# Minibinder mutations against a DUF2442 domain-containing protein

This site, on a DUF2442 domain-containing protein from Bacteroidota, posed a problem of mixed chemistry. An acidic strand lay near aromatic side chains and a glycine-rich helical turn, so one small binder had to accommodate charge, nonpolar surface and exposed backbone together. All structures and effects on binding came from computation, and nothing was measured.

Target sequence: MENIKRIWLTDEAVCIETKDGKTGKEYFTDYPSLKNATPGQREKYITSPFGIHWPDLDEDLSFGGFFRPKPEPTEIVKTFRKLHELNISAFARRLGISQPLMAAYLNGSKSPGEKRKKEIEKELHRIGQELIEISF

Starting 69-residue binder: MTELEKEYLELKSIYDNDPKVKETLGEFNGNNLEDAYKYLQGDAASPKIKNFYFKTALRAFRKEIERAQ

Predicted starting complex, target first:
Amino acid sequence: MENIKRIWLTDEAVCIETKDGKTGKEYFTDYPSLKNATPGQREKYITSPFGIHWPDLDEDLSFGGFFRPKPEPTEIVKTFRKLHELNISAFARRLGISQPLMAAYLNGSKSPGEKRKKEIEKELHRIGQELIEISF
Amino acid sequence: MTELEKEYLELKSIYDNDPKVKETLGEFNGNNLEDAYKYLQGDAASPKIKNFYFKTALRAFRKEIERAQ
């Protein structure tokens, strides 16, 4: 059982520190319930001796899971971790793919091919251009 | 045997026997599940509190297994 000293949130992740000084993090993009949640919803967690729990989001993360082996993130994953304002379900709809498939790309269980990578990049650029064109 | 203990044994069996699950979840995750069971067996809290925390550990681990499969 991990002896946890503190828990805190960043814009990208929930983080823990053990009493012996190990740190671990779980990125919101790996968990659609947390990615699509507001900062206020993310703050509404409870703890147990074994993990962090969000009853309102039906999400549970074990403390052991923070230290599981993790694959090296792709450039797409690194990019989406930083795009705090981007809703994964909404982005999947713009691409014309299912939310589960988009989530699989972001948690590493599937790899997009070169065509799909270019489609993702083009769609991000379209969003950027739309933002540039905003005028009040 | 309680329903929670039956669920624990099911989850532990999956972790122990599925190489994809074991690789994905890692040794730390497997130890965390076993530590939860040891906690249930000890005297750290009332049976009601221990069962509640054991149930929360099983919920987290089941979700982790399902994601790995």
């Amino acid at each position: 059982m991990e002896n946890i000293k503190r828990i805190w949130l960043t814009d990208e992740a929930v983080c823990i520190e053990t009493k012996d000084g190990k740190t671990g993090k779980e990125y919101f993009t790996d968990y659609p319930s947390l990615k699509n949640a507001t900062p206020g919803q993310r703050e509404k967690y409870i703890t147990s001796p074994f993990g962090i729990h969000w009853p309102d989001l039906d999400e549970d993360l074990s403390f052991g899971g923070f230290f599981r082996p993790k694959p090296e993130p792709t450039e797409i994953v690194k990019t989406f971790r930083k795009l705090h304002e981007l809703n994964i379900s909404a982005f999947a709809r713009r691409l014309g793919i299912s939310q589960p498939l988009m989530a699989a790309y972001l948690n590493g269980s599937k790899s997009p091919g070169e065509k799909r990578k270019k489609e993702i990049e083009k769609e991000l650029h379209r969003i950027g251009q739309e933002l540039i064109e905003i005028s009040f | 045997m309680t329903e929670l203990e039956k669920e624990y044994l099911e989850l532990k069996s999956i972790y122990d026997n599925d190489p994809k699950v074991k690789e994905t979840l890692g040794e730390f995750n497997g130890n965390n599940l076993e530590d939860a069971y040891k906690y249930l067996q000890g005297d750290a809290a009332s049976p009601k509190i221990k069962n509640f925390y054991f149930k929360t550990a099983l919920r987290a681990f089941r979700k982790e297994i399902e994601r790995a499969q």

The binder faced the target mainly with helices 3 and 4. A script chose the mutations and applied them to the running best, initially the starting design.

Trial 1. R59L replaced a helix 4 arginine that formed salt bridges with target D58 and D60. Introduced into the running best, it produced a predicted loss in binding. The variant had no reliable bound position, probably because leucine could not pair with either carboxylate.

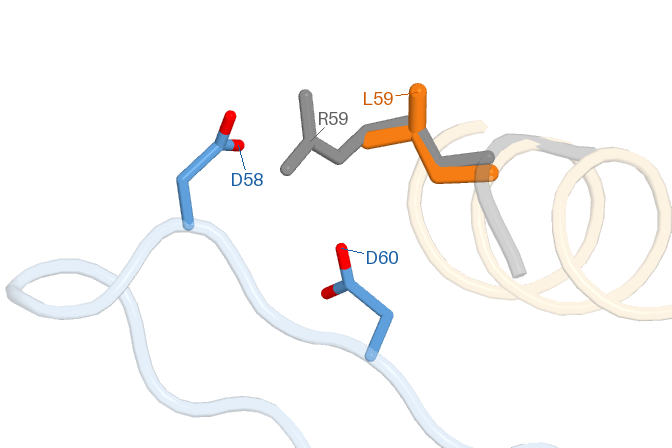
R59L beside target D58 and D60, with the old side chain gray, the new one orange and target residues blue. Here and below, any dashes link polar atoms that lie close in one sampled model; only those that persist from model to model count as bonds in the text.

Trial 2. Next came A60Q, at a helix 4 alanine lying against target D60 and S62. It hurt predicted binding. No dependable complex emerged, suggesting that the helix sat too close to the target strand here to admit glutamine.

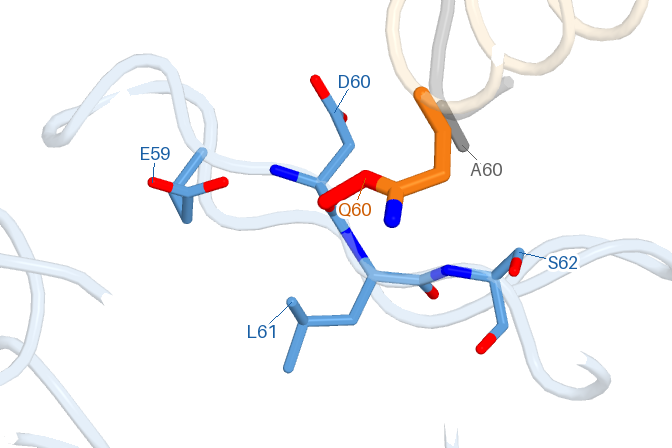
A60Q with target E59, D60, L61 and S62.

Trial 3. A36S changed a helix 3 alanine touching target F50, and R67E changed a helix 4 arginine that lay against target Y31 and paired with target E59. With both, predicted binding went down, and the binder's placement became uncertain. Charge reversal beside E59 or a hydroxyl against the F50 ring could each have been responsible.

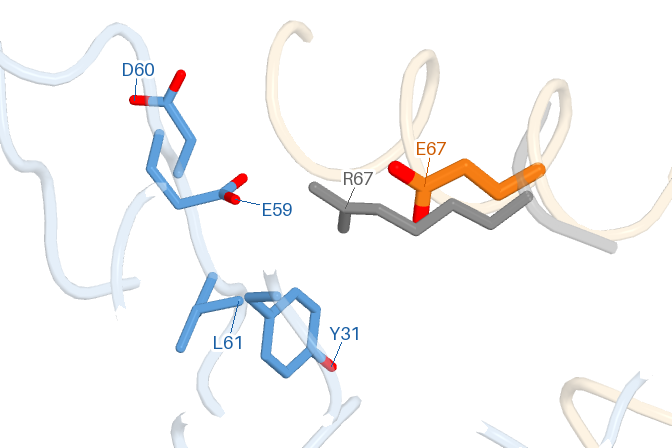
R67E, overlaid on the earlier pose, with target Y31, E59, D60 and L61.

Trial 4. A57E and E64W altered helix 4, where the alanine contacted target F50 and the glutamate hydrogen-bonded to target S62, including its backbone. Together they produced a loss in modelled binding and left no convincing complex. A charge beside F50 may have been costly, as may a bulky ring in place of the S62 bonds.

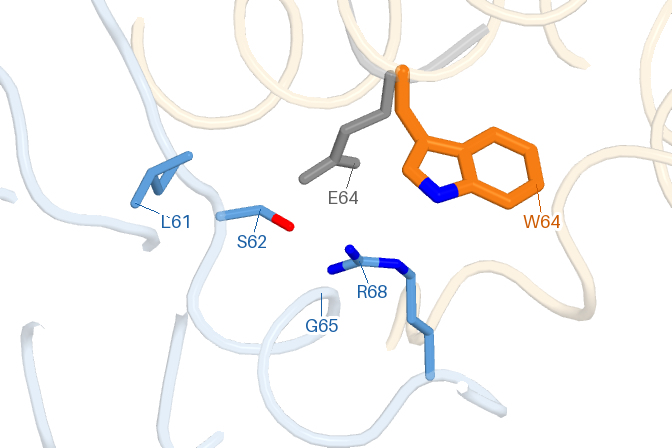
E64W, overlaid on the earlier pose, with target L61, S62, G65 and R68.

Trial 5. N29K and N32L replaced two helix 3 asparagines. N29 hydrogen-bonded to target S62 and the G65 backbone, while N32 only grazed target F50 and S62 through G64. The pair hurt predicted binding. No trustworthy arrangement was found, perhaps because neither replacement had an amide to offer the exposed backbone.

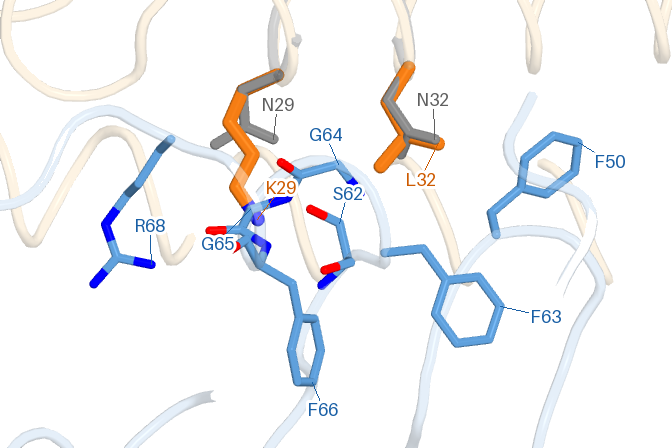
N32L and N29K, overlaid on the earlier pose, with target F50, S62 through F66, and R68.

Trial 6. L25F changed a helix 2 leucine at the fringe of target R68 and P69, and R59F changed the arginine paired with target D58 and D60. Binding was predicted to go down. The complex was unresolved, and as in trial 1, a nonpolar residue facing the aspartates was a plausible cause, though L25F may have contributed.

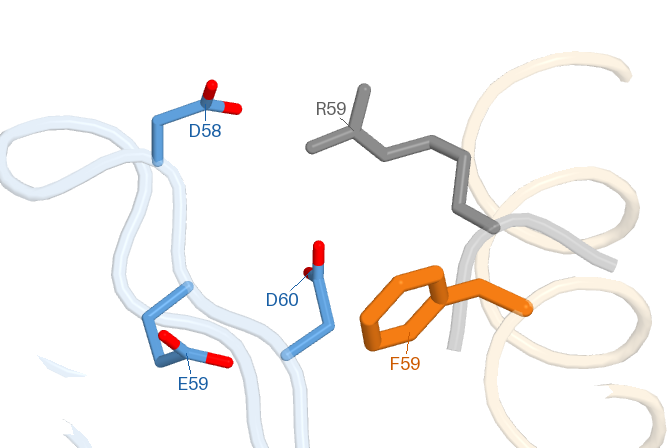
R59F with target D58, E59 and D60.

Trial 7. E23R replaced a helix 2 glutamate that brushed target P69, and N32Q lengthened the asparagine loosely touching target F50 and S62 through G64. They produced a large gain in predicted binding, and both entered the running best. R23 remained marginal, but Q32 rested on F50 and hydrogen-bonded to the backbones of F50 and G64. An extra methylene apparently let the amide bridge these two segments, although this trial did not separate the mutations. Elsewhere, binder Y53 lost contact with F50, and binder E64 lost a hydrogen bond to S62.

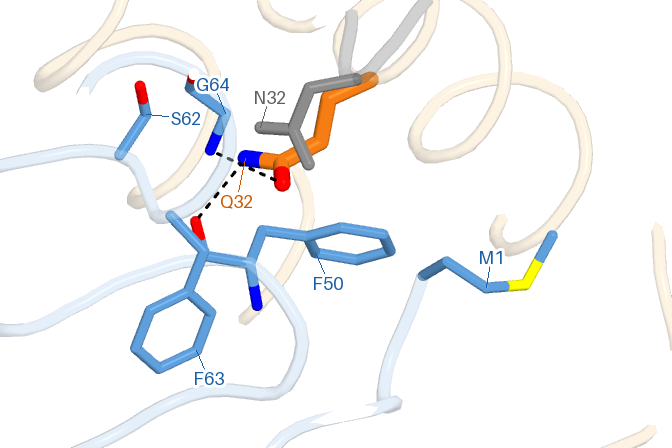
N32Q with target M1, F50, S62, F63 and G64.

Trial 8. Y53I and R67M changed opposite ends of the helix 4 contact face. The tyrosine lay on target S48 and P49, and the arginine met target Y31 and E59. They hurt modelled binding badly, leaving no credible docked structure. Losing the broad ring, the salt bridge or both could have accounted for this.

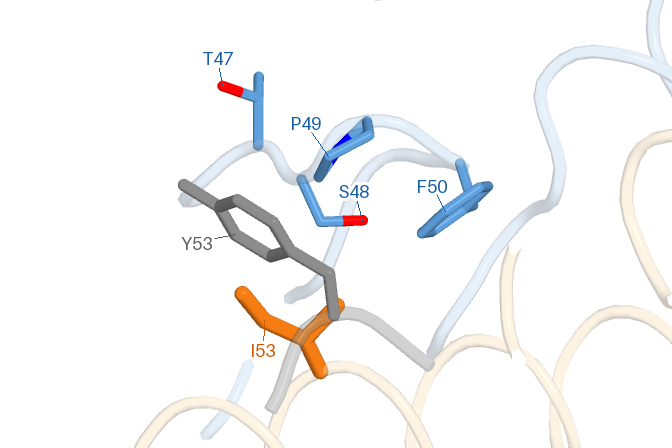
Y53I with target T47, S48, P49 and F50.

Trial 9. D35L replaced a helix 3 aspartate that skimmed target M1 and F50, and T56Q replaced a helix 4 threonine against target H53. Predicted binding fell sharply. L35 only skimmed F50, Q56 still touched H53, and binder R59 regained a salt bridge with target D58. However, binder Q32 lost both backbone hydrogen bonds and its packing on F50, which was the likeliest source of the decline.

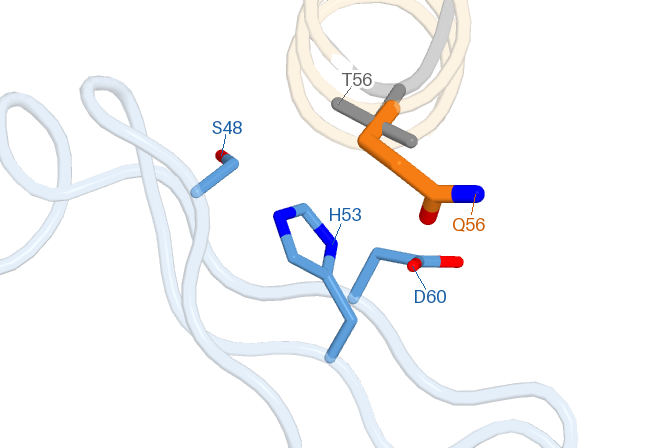
T56Q with target S48, H53 and D60.

Trial 10. R59N and K63Q neutralized two helix 4 residues. R59 paired with target D60, while K63 paired with target D58 and D60 and hydrogen-bonded to the D58 backbone. The combination produced a large predicted loss in binding, with no settled placement. Neutral amides were presumably poor substitutes for positive charges over this strand.

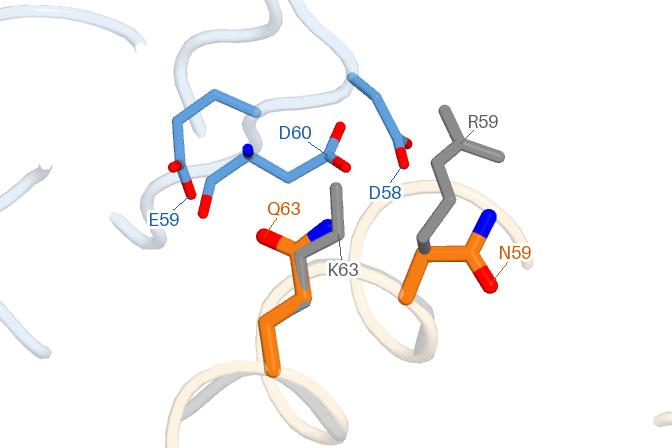
K63Q and R59N, overlaid on the earlier pose, with target D58, E59 and D60.

Trial 11. N29H was combined with Y53I. The asparagine hydrogen-bonded to target S62 and touched G64, and the tyrosine covered target S48 and P49. Predicted binding suffered greatly. H29 kept both contacts, reached target G65 and R68, and bonded to the G65 backbone, while I53 touched target P49 and F50. New salt bridges joined binder K63 to target E59 and binder E64 to target R68. These contacts did not explain the result, though Y53I was shared with trial 8.

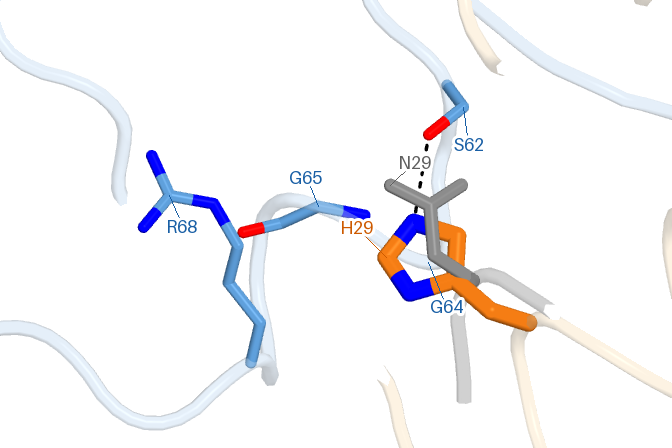
N29H with target S62, G64, G65 and R68.

Trial 12. N29Q alone lengthened the same asparagine beside target S62 and G64. Computed binding went down. Q29 kept both contacts and added target G65, and binder R59 again paired with target D58, so the contacts offered no clear reason.

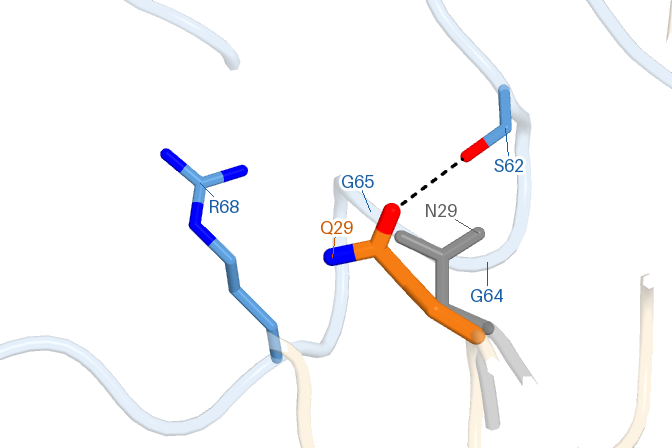
N29Q with target S62, G64, G65 and R68.

Trial 13. F28D replaced a helix 3 phenylalanine resting on target G64 and F67. It produced a gain in predicted binding and joined the running best. D28 gave up F67, kept G64 and formed a salt bridge with target K22, while binder Y53 recovered its contact with target F50. A carboxylate within reach of the lysine may have suited this edge better than a ring.

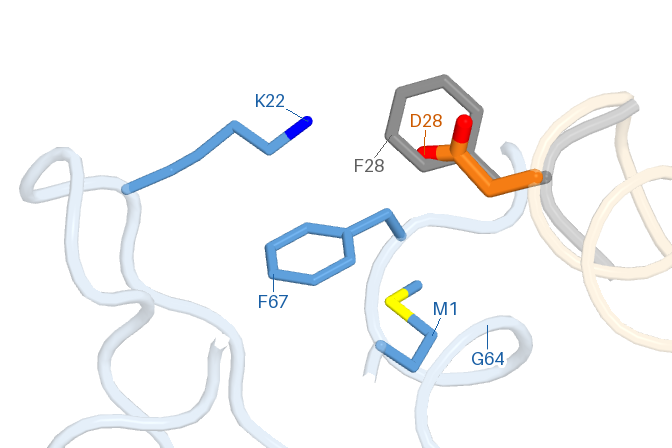
F28D with target M1, K22, G64 and F67.

Trial 14. N29Q returned alongside E64Q. The asparagine still met target S62 and G64, while the helix 4 glutamate only grazed target Y31, S62, G65 and R68. The pair helped predicted binding, and both were carried forward. Q29 kept its S62 bond and touched G64 and G65, and Q64 hydrogen-bonded to Y31. Given trial 12, the benefit may have come from E64Q, but the arrival of binder D28 could also have changed the effect of Q29.

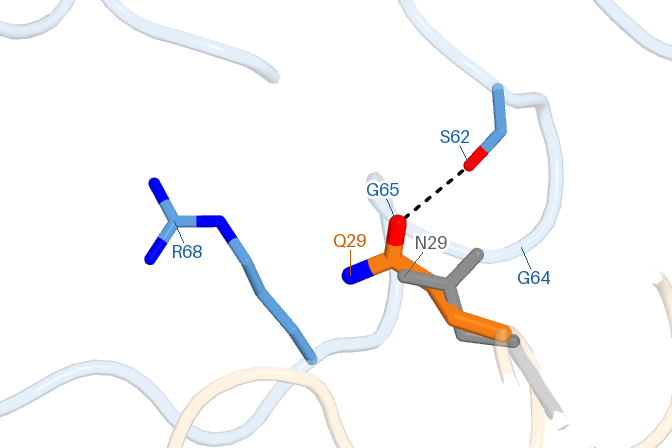
N29Q with target S62, G64, G65 and R68.

Trial 15. Q32N shortened the glutamine that lay on target F50 and bonded to the backbones of target F50 and G64. Predicted binding dropped steeply, and no reliable complex remained. Asparagine offered the same amide, so reach was probably decisive, which supported N32Q as the main contributor in trial 7.

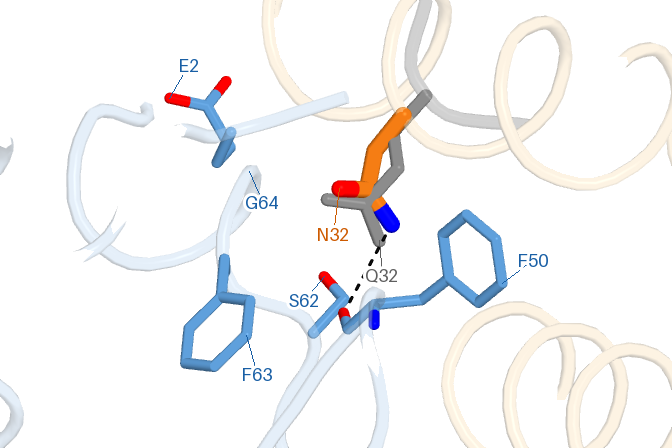
Q32N with target E2, F50, S62, F63 and G64.

Trial 16. A36F enlarged the alanine against target F50, and R67N shortened and neutralized the arginine at target Y31 and E59. They produced a large loss in modelled binding, without a dependable bound position. Crowding at F50 and removal of the salt bridge were both plausible causes.

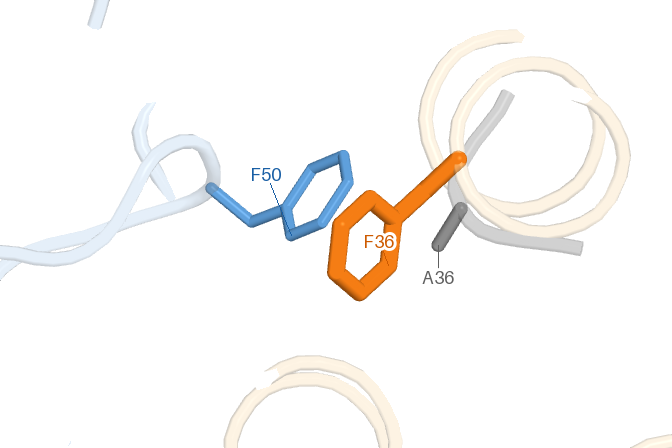
A36F, overlaid on the earlier pose, with target F50.

Trial 17. Y53L replaced the tyrosine spanning target S48, P49 and F50, and R67Y replaced the arginine at target Y31 and E59. The pair was predicted to hurt binding severely, and the docking was uncertain. Leucine may have covered the loop less well, while tyrosine lacked a charge for E59.

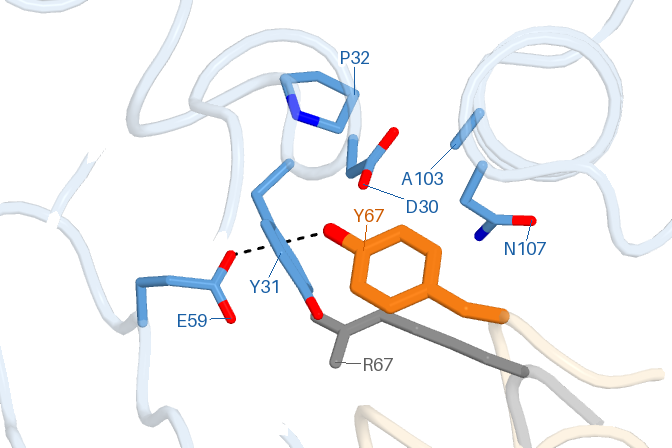
R67Y with nearby target residues, including Y31, P32 and E59.

Trial 18. D35L changed the aspartate just touching target F50, and Y53M changed the tyrosine over target S48, P49 and F50. Predicted binding went far down, and no convincing complex formed. Flexible methionine may have been a poor substitute for the ring, but D35L had also accompanied the decline in trial 9.

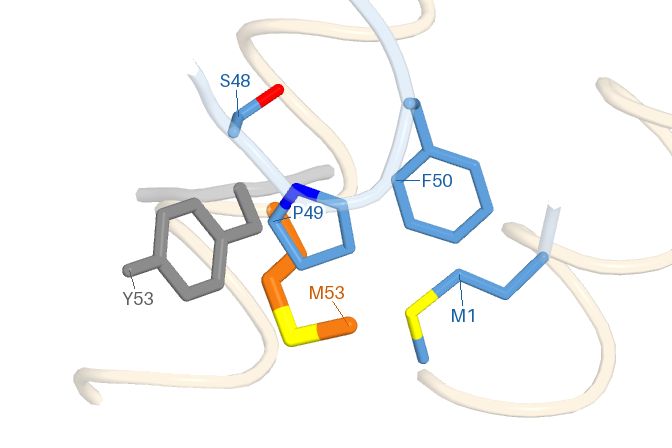
Y53M with target M1, S48, P49 and F50.

The overall best design came from trial 14 and carried E23R, F28D, N29Q, N32Q and E64Q. Its interface was modelled with confidence, and its predicted binding was far better than that of the start.

Final binder: MTELEKEYLELKSIYDNDPKVKRTLGEDQGNQLEDAYKYLQGDAASPKIKNFYFKTALRAFRKQIERAQ

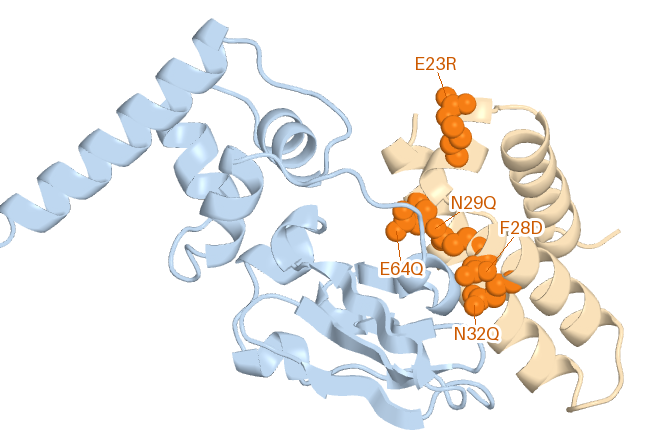
The final complex, with the target pale blue, the binder pale orange and side chains differing from the start as orange spheres.

Against this target, the predictions favored a glutamine at binder position 32, long enough to bridge the backbones of target F50 and G64. They also favored positive side chains at binder 59, 63 and 67, facing target D58, E59 and D60, though only position 59 was tested alone. Binder 60 appeared to need a small residue against that strand.

Around target F50, the favored design kept alanines at binder 36 and 57 and tyrosines at 39 and 53, with binder T56 on target H53. Position 39 was never varied, and the others changed only in paired mutations. Aspartate was preferred to phenylalanine at binder 28, although its salt bridge with target K22 was absent from the final model. Glutamines at binder 29 and 64, bonding to target S62 and Y31 respectively, were supported only as a pair.

The predictions argued against shortening binder Q32, removing positive charge over the acidic strand or enlarging binder A60. More tentatively, they disfavored aliphatic replacements for binder Y53, leucine at 35, and bulky or polar substitutes for the alanines beside target F50.